User: The target is a DUF3850 domain-containing protein from Gammaproteobacteria: MKCSHTLKIDGEYFYEILTGNKKAEFRKDDGHGFRRGEVIRLRETIWLNFDPAIGEKQIAKQLIHTRREALILITDVTIVNEIYKELPREPKFVMLSFDLISVIDLNKGIFLP

The starting nanobody, numbered sequentially along its chain, is: QWQLVESGGGLVQAGGSLRLSCTASGFTLSNYFNGWYRQTAGNEREWVALILRAGITLYADSVKGRFTISRDNAKNTVYLQMNSLKPEDTAVYYCTARRTGGLSRRRNYWGQGTPVTVSS

Expert: All structures and changes in binding described here are computed predictions, not measurements.

User: What does R98S+G101K do in the binder's CDR3?

Expert: Predicted binding is reduced. R98 hydrogen-bonds to the backbone of target W47 and lies against target L48, a reach serine probably lacks, while G101 only grazes the target. The variant cannot be placed reliably, so the start remains the template, the design that further edits build on.

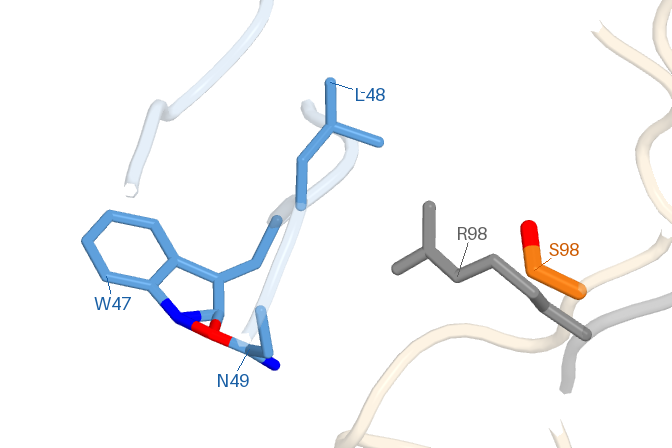
R98S beside target W47, L48 and N49, with the old side chain gray, the new one orange and target residues blue. Here and below, any dashes link polar atoms that lie close in one sampled model; a bond that most other predictions lack is treated as absent in the text.

User: How about L52N+L103I?

Expert: It ranks lower. In the template, L52 in CDR2 meets target I46, and L103 in CDR3 meets target E12. Polar asparagine may suit I46 less well, but the new contacts are too uncertain to tell.

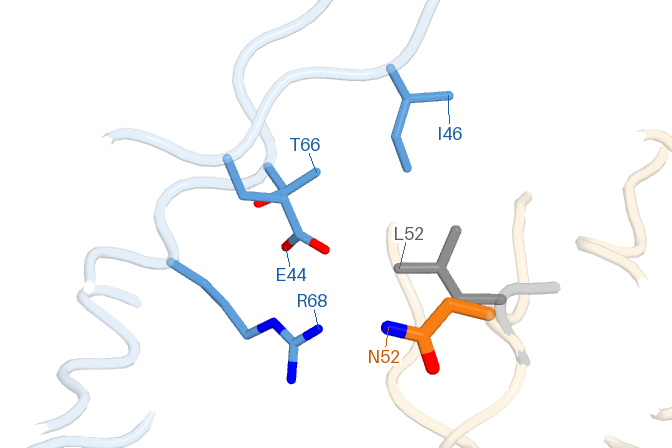
L52N with target E44, I46, T66 and R68.

User: And G101K+Y109K?

Expert: Predicted binding is essentially unchanged, and the template stays. K101 rests against target E12 and Y13, while position 109 makes no lasting contact either way. Since G101K is tolerated here, R98S looks the likelier cause of the first trial's loss.

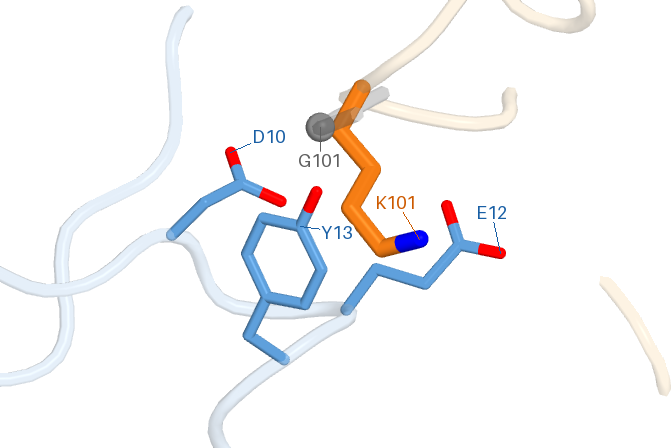
G101K near target D10, E12 and Y13.

User: What happens with L58N+R98Y?

Expert: The variant is less likely to bind, by the model. It replaces both the CDR2 leucine lying on target T66 and the arginine bonded to the backbone of target W47. With no dependable pose, either edit could be responsible.

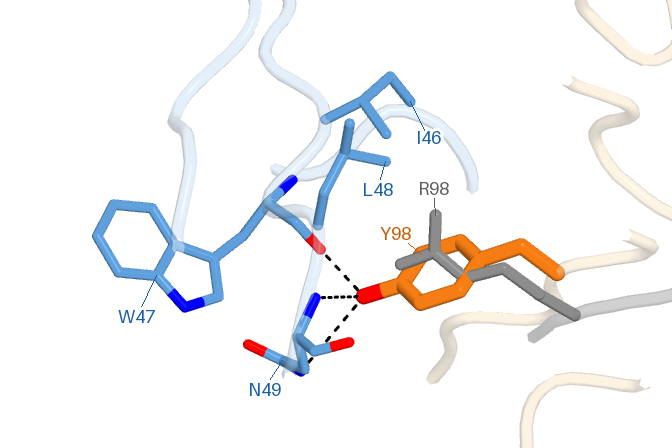
R98Y alongside target I46, W47, L48 and N49.

User: What about F33M+N108D?

Expert: Predicted affinity falls. F33 in CDR1 covers target G11, E12 and I46, and N108 in CDR3 touches target D51. An aspartate there might be repelled by D51, though the variant's placement is unresolved.

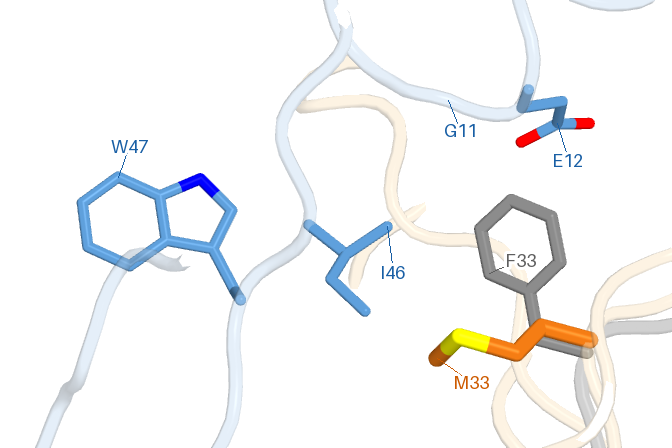
F33M among target G11, E12, I46 and W47.

User: How does A54G+R98Q fare?

Expert: It ranks far higher and becomes the template. Q98 hydrogen-bonds to the target backbone at N49, where arginine uses W47, and G54 in CDR2 keeps little of alanine's contact with target Y15. The binder shifts: its F33 leaves target G11 and I46 to join its L50 on target L48, and its T100 settles against target D10. The shorter, neutral glutamine may allow a better fit along this target strand, but neither edit is tested alone.

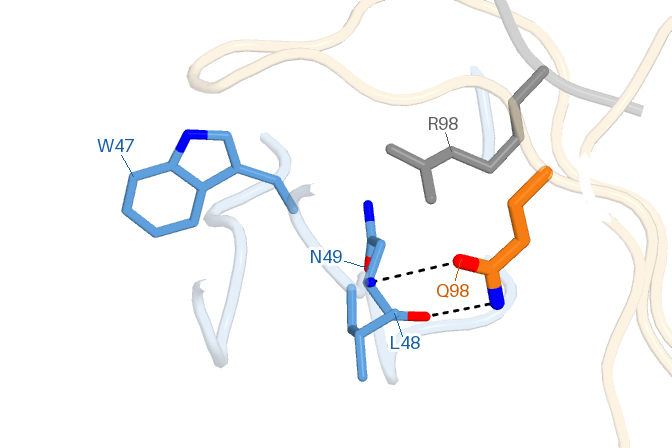
R98Q with target W47, L48 and N49.

User: What does F33D+L58H do?

Expert: Predicted binding is greatly reduced, and no reliable pose emerges. The template sets F33 on target L48 and L58 on target T66. Burying a charge against leucine is generally costly, so aspartate is a plausible cause, though histidine may contribute.

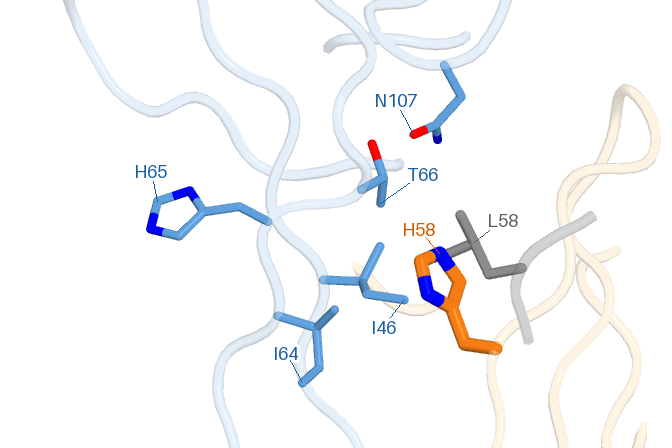
L58H near target I46, I64, H65 and T66.

User: And G102Y+R107L, both in CDR3?

Expert: It ranks about the same, so neither edit is kept. Y102 reaches target Y13, and L107 gives up a faint contact with target I54. Binder F33 and L52 gain target I46, but T100 loses several contacts, including its bond to the backbone of target W47. Gains and losses may cancel.

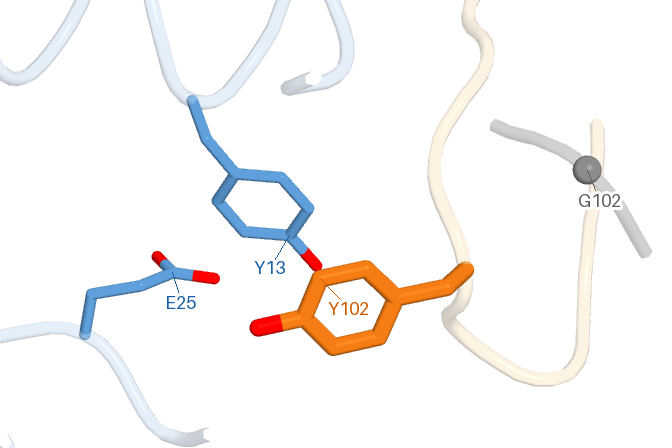
G102Y with target Y13 and E25, the old binder laid onto the new pose.

User: What comes of L52D+G102A?

Expert: The modelled interface deteriorates sharply. L52 only brushes the target, whereas D52 forms a salt bridge with target R68 but also sits near the like charge of target E44. A102 has no stable contact, and in the shifted pose binder F33 leaves target L48. Repulsion may outweigh the new bridge.

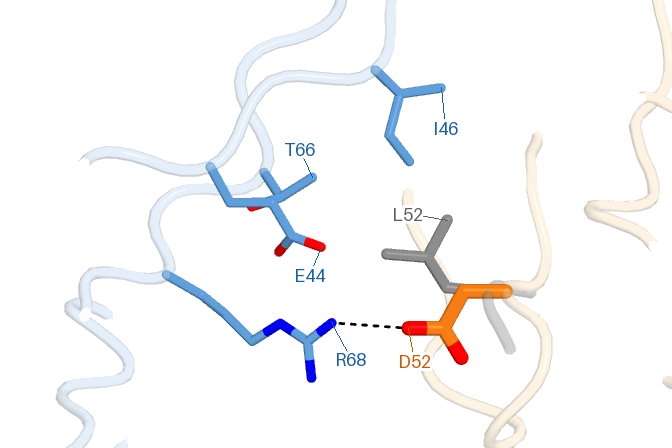
L52D among target E44, I46, T66 and R68.

User: How about L50W+G101M?

Expert: By the model, it is far less likely to bind. In the template, L50 in CDR2 lies against target L48, and the backbone of G101 hydrogen-bonds to target D10. Tryptophan may be too bulky, or the loop may need glycine's flexibility in this pose; there is no trustworthy structure to decide.

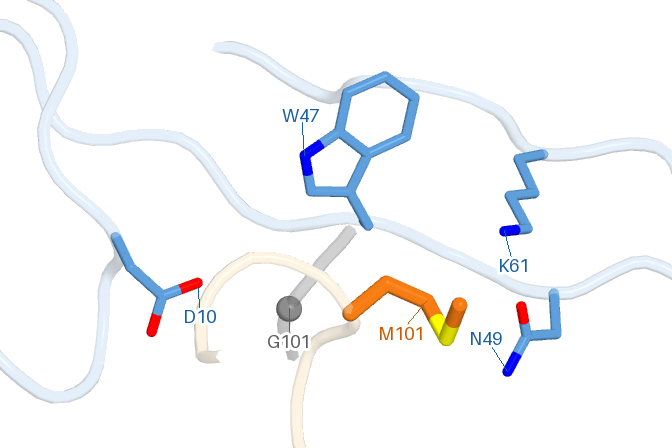
G101M with target D10, W47, N49 and K61.

User: What about T100K+R106W in CDR3?

Expert: Predicted affinity falls steeply. T100 nestles among target D10, G11, E12 and I46, hydrogen-bonding to D10 and the backbone of target W47. K100 hardly reaches the two acids despite its complementary charge, suggesting that this spot favors a short side chain. W106 meets target W47 and N49 but forfeits arginine's salt bridge with target E12.

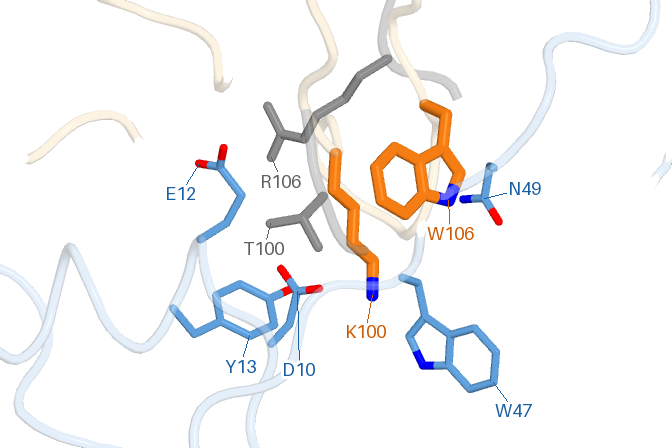
T100K+R106W with target D10, E12, W47 and N49, the old binder laid onto the new pose.

User: And L52A+G101R?

Expert: This one ranks lower. A52, like leucine, only skims the target. R101 leans on target W47 but loses glycine's backbone bond to target D10. The pose shifts, parting binder F33 from target L48 and breaking the salt bridge from binder R53 to target E16, which may explain the decline.

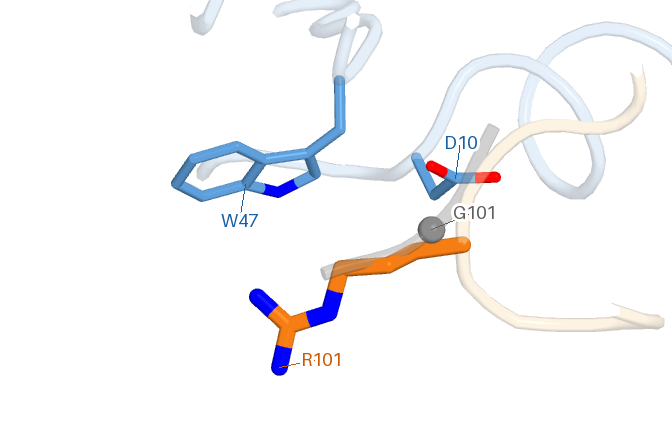
G101R beside target D10 and W47.

User: What does Q98S+T100Y do?

Expert: Predicted binding is much reduced, and the variant has no well-defined pose. Both original residues hydrogen-bond to the target backbone, Q98 at N49 and T100 at W47. Serine may be too short for the first role and tyrosine too large for the second.

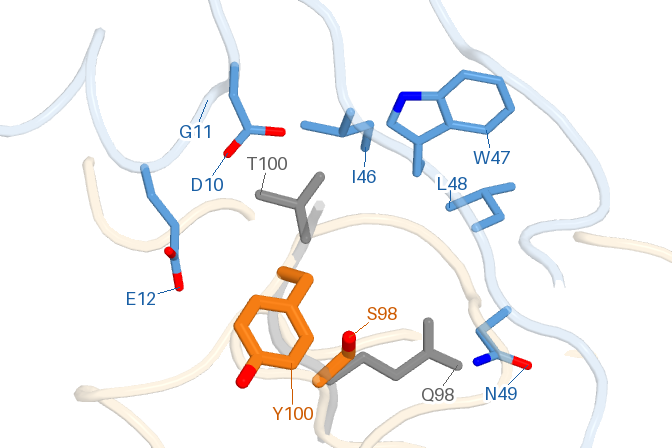
Q98S+T100Y with target D10, E12, W47 and N49, the variant laid onto the template's pose.

User: How does L52A+Q98R fare?

Expert: It ranks far lower. A52 stays marginal, while R98 bonds to the target backbone at W47 again instead of N49. The pose shifts, and binder F33 and L50 both leave target L48. Since G54 is still present, this supports glutamine as the source of the earlier gain, although L52A clouds the comparison.

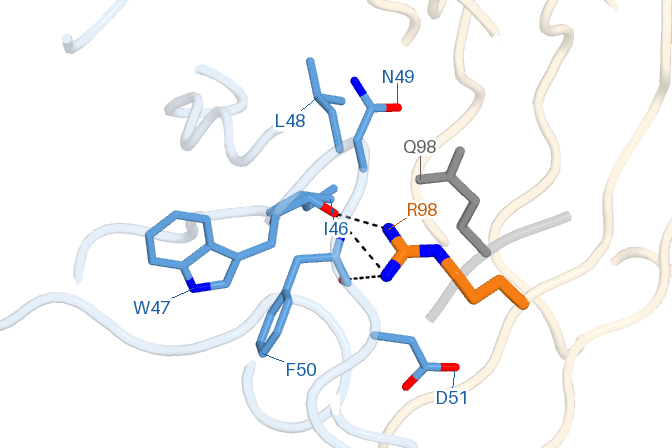
Q98R along target residues I46 to D51.

User: What happens with I56G+Q98S?

Expert: The modelled interface deteriorates. I56 in CDR2 rests on target R68, whereas G56 merely grazes target D105 and K108. S98 loses the bond to target N49 and finds no steady partner. As the binder moves, its F33 and L50 lose target L48 and its framework W47 loses target I64, consistent with Q98 helping to hold the pose.

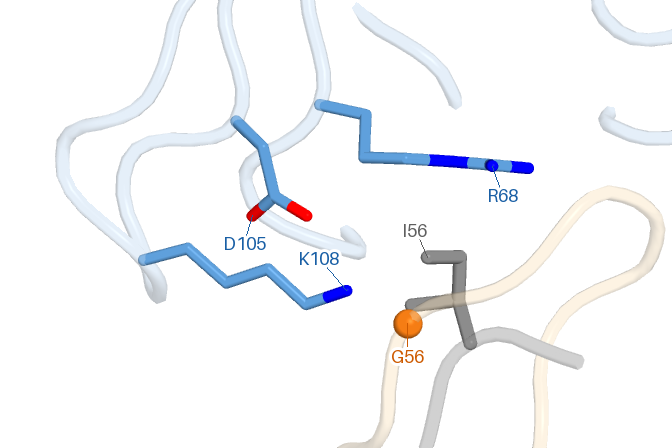
I56G near target R68, D105 and K108.

User: What about F33I+T100S?

Expert: Predicted affinity rises, and this becomes the template. I33 touches both target I46 and L48, where phenylalanine meets only L48. S100 keeps threonine's hydrogen bonds and adds one from its backbone to target E12. The pose shifts, and binder framework residues Y37 and E44 gain target N49 and F50 respectively, though binder G101 loses its bond to target D10. The smaller side chains may fit more snugly, but their contributions cannot be separated.

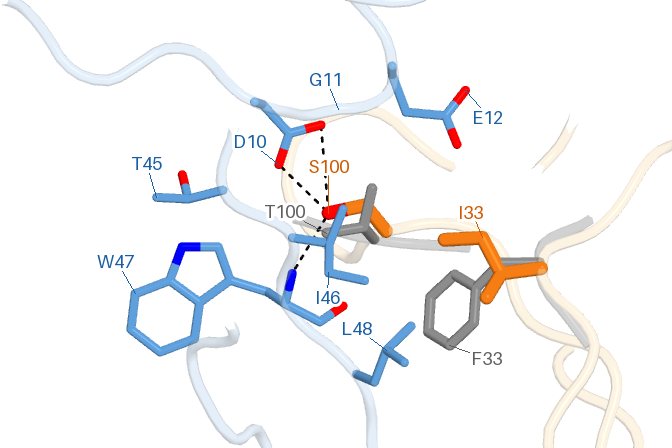
F33I+T100S with target D10, E12, I46, W47 and L48.

User: And I56A+G102N?

Expert: Predicted binding is improved, and both edits are kept. A56 still contacts target R68, and N102 trades glycine's faint contact with target D10 for equally light ones with target W47, Q58 and K61. These contacts do not explain the gain, though a new hydrogen bond from binder N108 to target E56 may help.

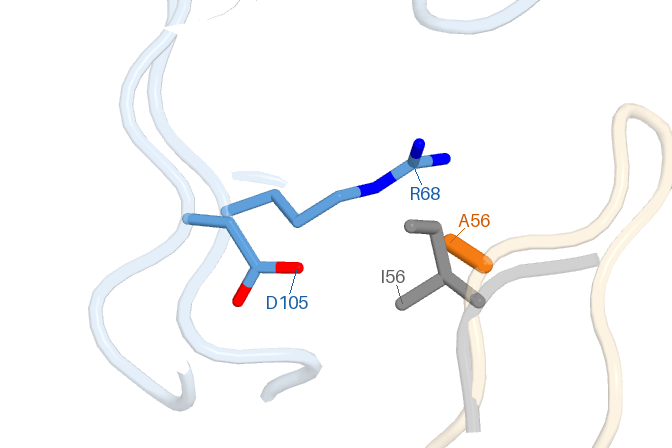
I56A beside target R68 and D105.

User: Which design ranks highest overall?

Expert: The design carrying F33I+A54G+I56A+R98Q+T100S+G102N ranks far higher than the start and has a confidently predicted interface: QWQLVESGGGLVQAGGSLRLSCTASGFTLSNYINGWYRQTAGNEREWVALILRGGATLYADSVKGRFTISRDNAKNTVYLQMNSLKPEDTAVYYCTAQRSGNLSRRRNYWGQGTPVTVSS

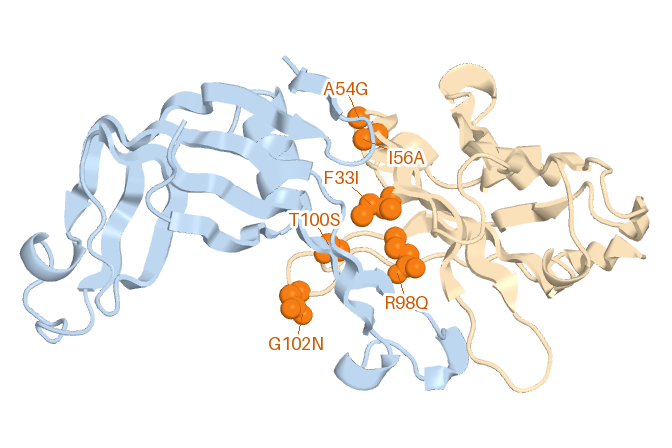
The whole complex, with the target pale blue, the binder pale orange and side chains that differ from the start as orange spheres.

User: What does this target want from a binder?

Expert: The predictions favor a CDR3 that hydrogen-bonds to the backbone of the target strand from W47 to N49. That means glutamine at 98, glycine at 101, and a small hydroxyl side chain at 100 that also reaches target D10. Alongside, they favor medium-sized hydrophobic residues: binder I33 and L50 cover target I46, L48 and I64, while binder L52 and L58 meet target T66. Alanine at binder position 56 suffices against target R68. In the top design, binder R53 and R99 also pair with target E12, and framework Y37 and W110 lie on target F50, though no trial edits them.

The predictions disfavor arginine, serine or tyrosine at binder position 98, bulky residues at 100 or 50, and aspartate at 33 or 52. Because the edits come in pairs, each of these preferences is an inference.